The target is a MarR family transcriptional regulator from Bacteroidota.

Target sequence: MEEKNNYQECCMYFTANSLTRYINTMADNAFRPTGLAPSYGHLMMILIEEPGLTQNELSARMNVKASTMTRFLEKLIAQNYAERVQEGRSMHVYPTDSGKALHDPILKALSDLHKNYCDVLGKEVAEKMIADMAIANRKLGE

Starting nanobody, numbered sequentially along the chain: QVQLQESGGGLVQAGGSLRLSCAASGSSIEDKIVGWYRQAPGKQREFVAISLGLSTRYAGSVKGRFTISRDNAKNTVYLQMNSLEPEDTAVYYCNVLDDGEFYWGQGTQVTVSA

Every structure and binding outcome here came from computation rather than experiment.

Trial 1 introduced D98H/G100Q in CDR3, and binding to the target was predicted to improve. G100 had offered only a backbone hydrogen bond to target K108. Q100 kept it, added a hydrogen bond to that lysine's backbone and packed against the residue, while neither D98 nor H98 touched the target steadily. Glutamine's reach and polar tip offer a plausible explanation, although the substitutions were not tested separately. The double variant became the current lead.

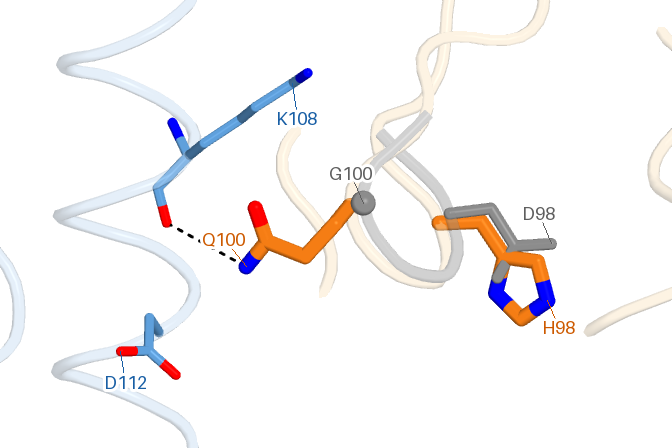
D98H/G100Q near target K108 and D112, with old side chains in gray, new ones in orange and target residues in blue. Here and below, any dashes link polar atoms that lie close in one sampled model; the text follows the consensus of the predictions, so the two can differ.

In trial 2, predicted binding strength for the CDR3 variant F102L was far lower than for the current lead. F102 had lain against target D104, L107 and K108, whereas leucine reached only D104, and binder Q100 also stopped packing on K108. A smaller, branched side chain apparently could not cover the stretch of helix spanned by the flat ring.

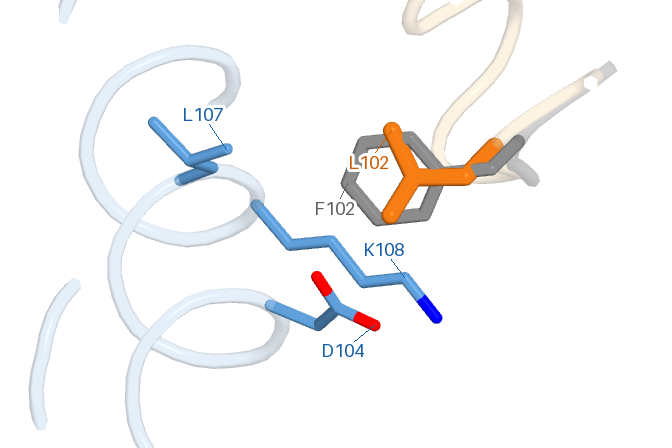
F102L with target D104, L107 and K108.

With L54D/L97A, in trial 3, recognition of the target was expected to deteriorate sharply. L54 in CDR2 had rested on target I130, and L97 in CDR3 on target L107 and K108. The variant could not be placed reliably, so its contacts were unknown. Losing nonpolar bulk in both loops may have been responsible, but neither substitution could be singled out.

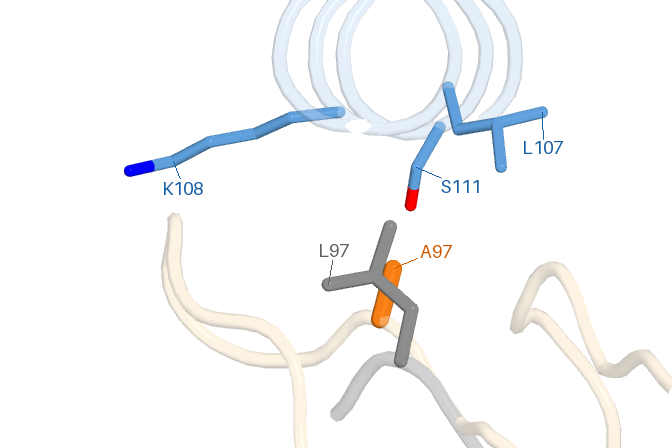
L97A with target L107, K108 and S111.

Trial 4 made F102Y, under which modelled binding was impaired. Tyrosine still packed on target D104 and K108 and added a hydrogen bond to the D104 backbone, but it lost phenylalanine's contact with L107. Binder I50 picked up that leucine instead. The new bond apparently did not pay for the altered fit of a more polar ring.

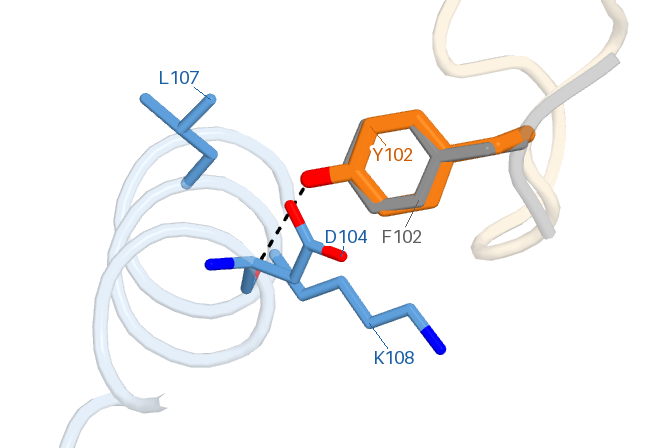
F102Y with target D104, L107 and K108.

The F102I variant of trial 5 seemed, by prediction, to bind far more weakly than the current lead. Isoleucine touched target D104 and K108 but also missed L107, and new packing between binder L52 and target L110 did not compensate. Hydrophobicity alone seemed insufficient at this position.

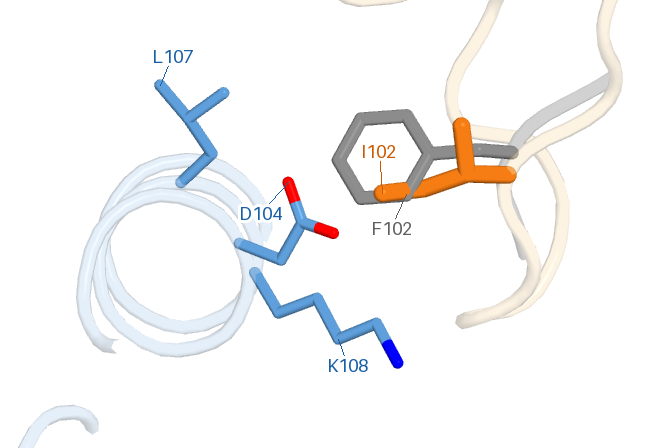
F102I with target D104, L107 and K108.

Trial 6 placed E30Y in CDR1, and recognition was expected to continue essentially unaltered. The glutamate's salt bridge to target K123 gave way to tyrosine packing on the same lysine, and binder L52 gained contact with target L110. Either the packing replaced the charge pair or the pair had contributed little. The lead kept E30.

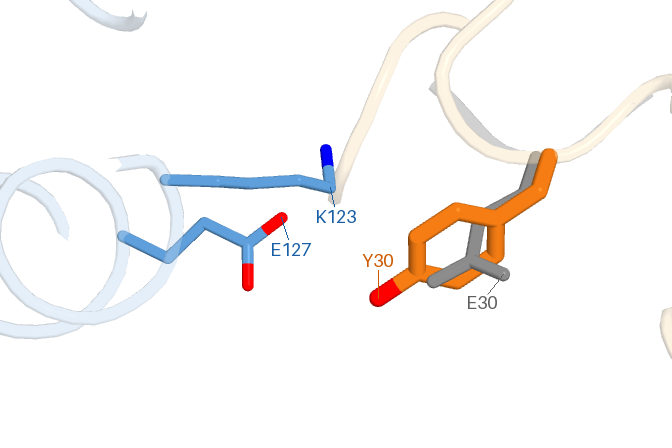
E30Y with target K123 and E127.

Under Y58R in CDR2, trial 7, computed binding was preserved. Tyrosine and arginine both only grazed target E49. The added positive charge formed no salt bridge with that glutamate, which probably explains why it brought no benefit, and it was not retained.

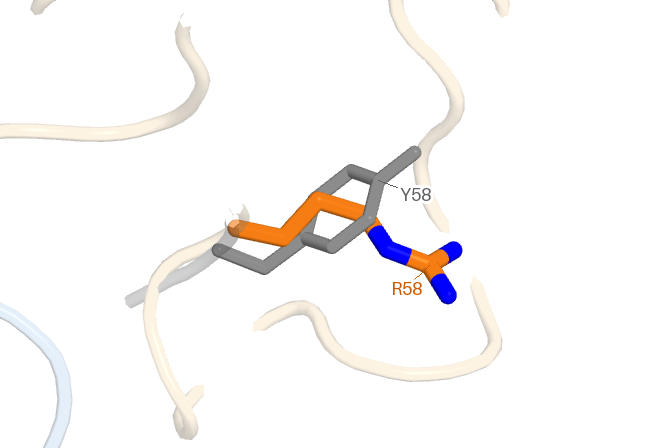
Y58R, with no target residue close enough to be drawn.

For F102K, in trial 8, predicted binding strength fell far below that of the current lead. Lysine packed on target D104 and formed a salt bridge with it, but gave up the ring's contacts with L107 and K108. Binder Q100 also lost its backbone hydrogen bond to K108, although binder I50 and L52 gained packing on target L107 and H114, respectively. Every replacement for F102 had lost its contact with L107, and only the aromatic one had avoided a large penalty, suggesting that shape mattered more here than charge pairing.

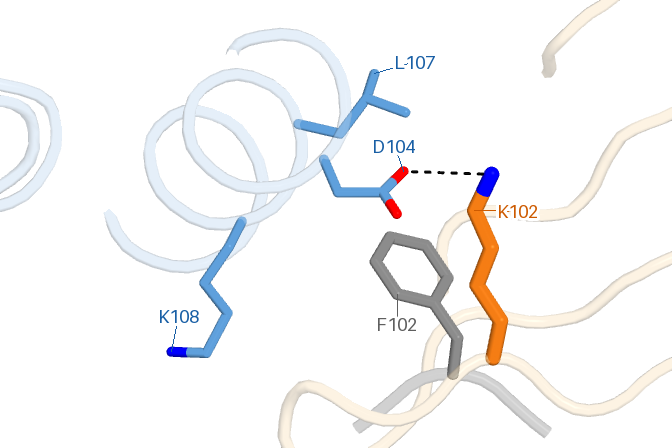
F102K with target D104, L107 and K108.

With Y58M, in trial 9, recognition was expected to stay about the same. Methionine brushed target E49 and E50, where tyrosine had brushed E49. Aromatic, charged and flexible nonpolar side chains had thus fared alike, as would suit a position at the rim of the interface. Y58 stayed.

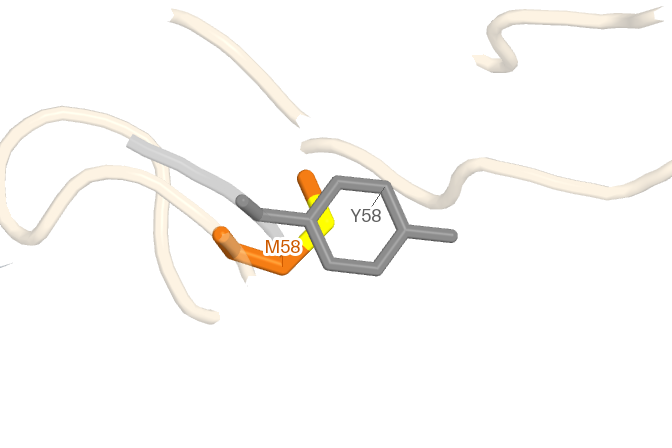
Y58M, with no target residue near enough to be shown.

Trial 10 made I33L in CDR1, and modelled binding to the target improved. Isoleucine had packed on target L107 and S111, while leucine touched only L107. Around it, binder L52 gained packing on target L110 and H114, and binder Q100 traded its packing on K108 for a hydrogen bond to target D112. Moving the side chain's branch point away from the backbone may have let neighboring loops settle better against the helix. This variant became the current lead.

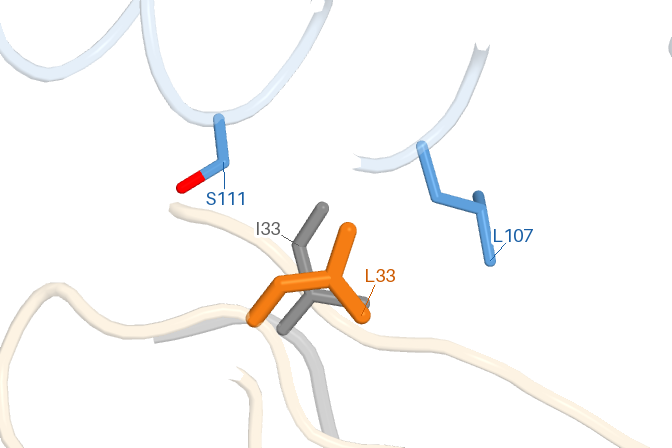
I33L with target L107 and S111.

In trial 11, predicted binding strength for the CDR1 variant D31G was level with the current lead. D31 had packed on target K123 and formed a salt bridge with it, but also sat near the like charge of target E127. Glycine had only a glancing contact with target H114. Losing an attraction and a repulsion together may have roughly cancelled out.

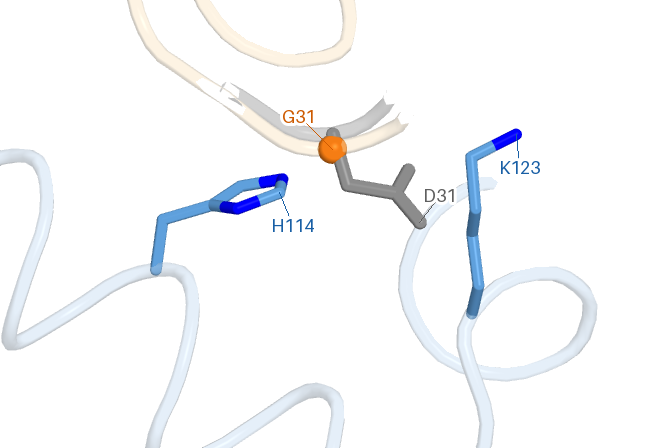
D31G with target H114 and K123.

Trial 12 tried D31T, and recognition was expected to remain much as it was. Threonine only skimmed target H114 and K123, lacking both the aspartate's salt bridge and its repulsion from target E127. As with glycine, the charge appeared dispensable, but removing it offered no advantage, so D31 remained.

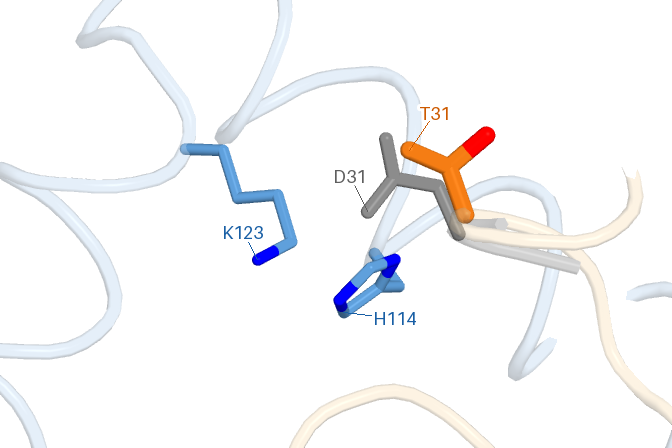
D31T with target H114 and K123.

Under L97I, in trial 13, computed binding was maintained. Leucine in the current lead packed on target K108, and isoleucine extended this to L107 and S111, but binder Q100 lost its hydrogen bond to target D112. Broader packing may have been offset by that loss, and L97 was kept.

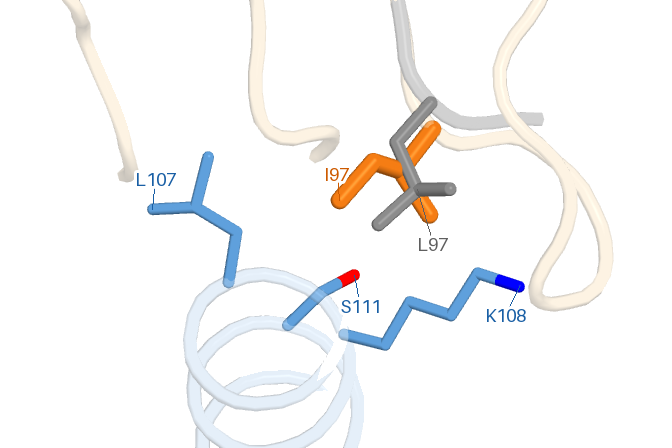
L97I with target L107, K108 and S111.

The E30Q variant of trial 14 seemed about equal to the current lead in predicted strength. Glutamine, similar in size to glutamate but neutral, gave up the salt bridge and hardly reached target K123. Together with the tyrosine result, this suggested that the charge pair added little. The substitution was not carried forward.

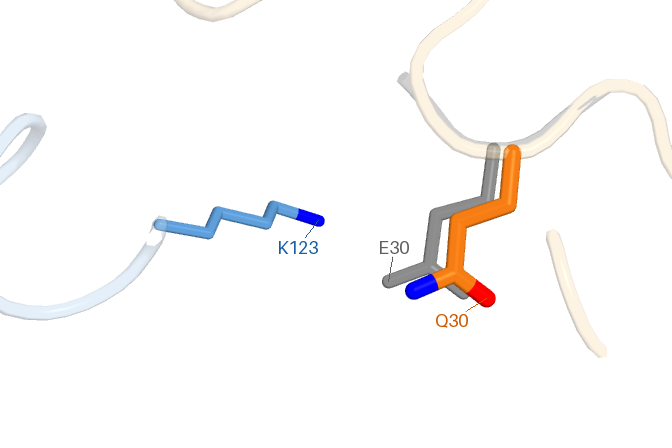
E30Q with target K123.

With L52T in CDR2, trial 15, recognition was expected to deteriorate greatly. L52 had packed across target L110, S111 and H114, whereas the shorter, polar threonine made no lasting contact. The losses spread to binder E30's salt bridge with target K123, binder L54's packing on target I130, and the backbone hydrogen bond between binder G60 and target E49. Binder I50 gained contact with target L107, but the pattern suggested that L52 helped seat the whole nanobody.

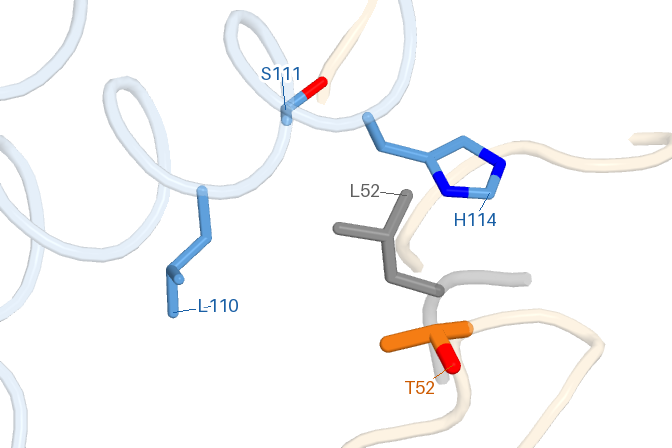
L52T with target L110, S111 and H114.

Trial 16 made L52P, under which modelled binding was severely impaired. Proline likewise failed to engage the target, and the same contacts of binder E30, L54 and G60 disappeared. Proline can also distort a backbone, but the similar result with threonine pointed to the loss of leucine's nonpolar reach as the shared cause.

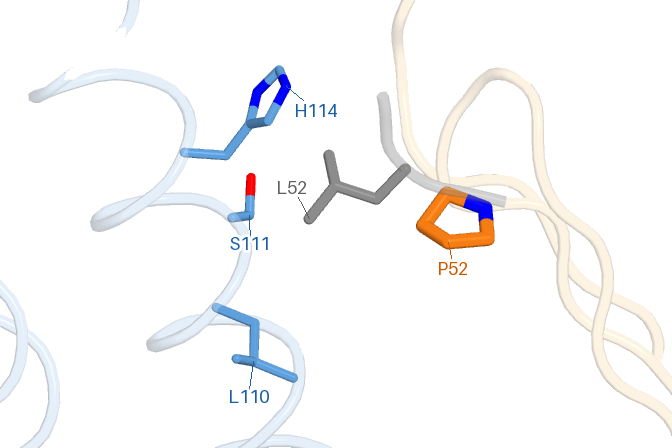
L52P with target L110, S111 and H114.

In trial 17, predicted binding strength for the CDR2 variant S55L was higher than for the current lead. Neither serine nor leucine touched the target consistently. Binder I50 gained packing on target L107, but that contact had also appeared in variants that fared worse, so the contacts did not clearly explain the gain. An indirect effect on the loop's shape was possible. The variant became the current lead.

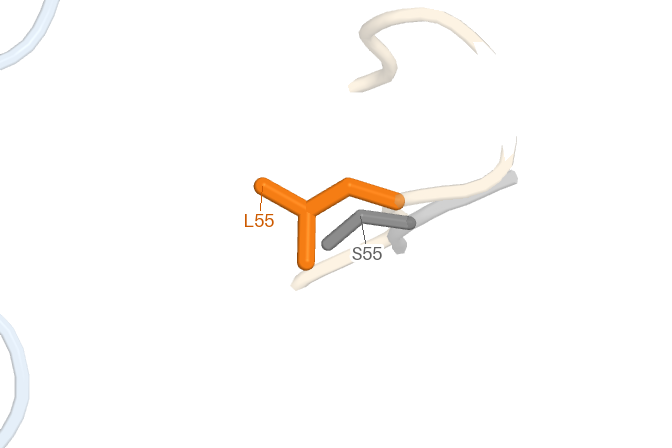
S55L, with no target residue within drawing range.

With R57Y/Q100H, in trial 18, recognition was expected to deteriorate. R57 in CDR2 had packed on target E49 and formed a salt bridge with it. Tyrosine packed on E49 and E50 and hydrogen bonded to E50, but could not supply the charge. In CDR3, H100 kept glutamine's hydrogen bonds to target K108 and D112 and added packing on D112. Elsewhere, binder Y37, I50 and L52 lost packing on target H103, L107 and S111, respectively. The missing salt bridge was a plausible cause, though neither substitution was tested alone, and both were dropped.

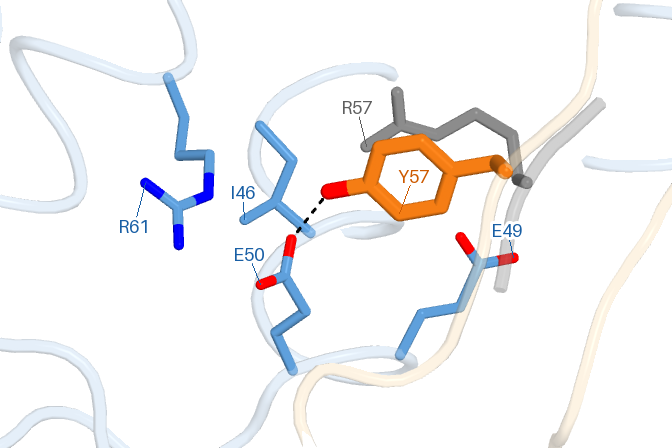
R57Y with target I46, E49, E50 and R61.

The best design overall was the lead from trial 17, carrying I33L/S55L/D98H/G100Q. It was predicted to bind far better than the starting nanobody, with a confidently modelled interface.

Final sequence: QVQLQESGGGLVQAGGSLRLSCAASGSSIEDKLVGWYRQAPGKQREFVAISLGLLTRYAGSVKGRFTISRDNAKNTVYLQMNSLEPEDTAVYYCNVLHDQEFYWGQGTQVTVSA

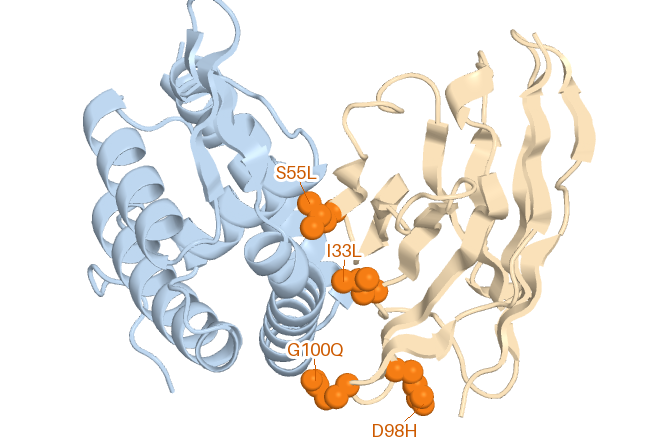
The final complex, with the target in pale blue, the binder in pale orange and side chains that differ from the start as orange spheres.

For this target, the predictions favored close nonpolar packing along the helical stretch from H103 to H114. The clearest preferences in the binder were phenylalanine at 102, covering target D104, L107 and K108, and leucine at 52, covering target L110, S111 and H114. Leucine was preferred to isoleucine at binder position 33, beside target L107, while either served at 97, beside target K108.

Around that core, the favored design had binder Q100 hydrogen bonding to target K108 and D112, binder R57 pairing with target E49, and binder L54 resting on target E127 and I130, although these positions were only changed in pairs. Binder L55 helped without direct contact, and positions 30, 31 and 58 tolerated varied chemistry. The predictions argued against short side chains at 52, nonaromatic ones at 102, and giving up core packing for a new hydrogen bond or salt bridge.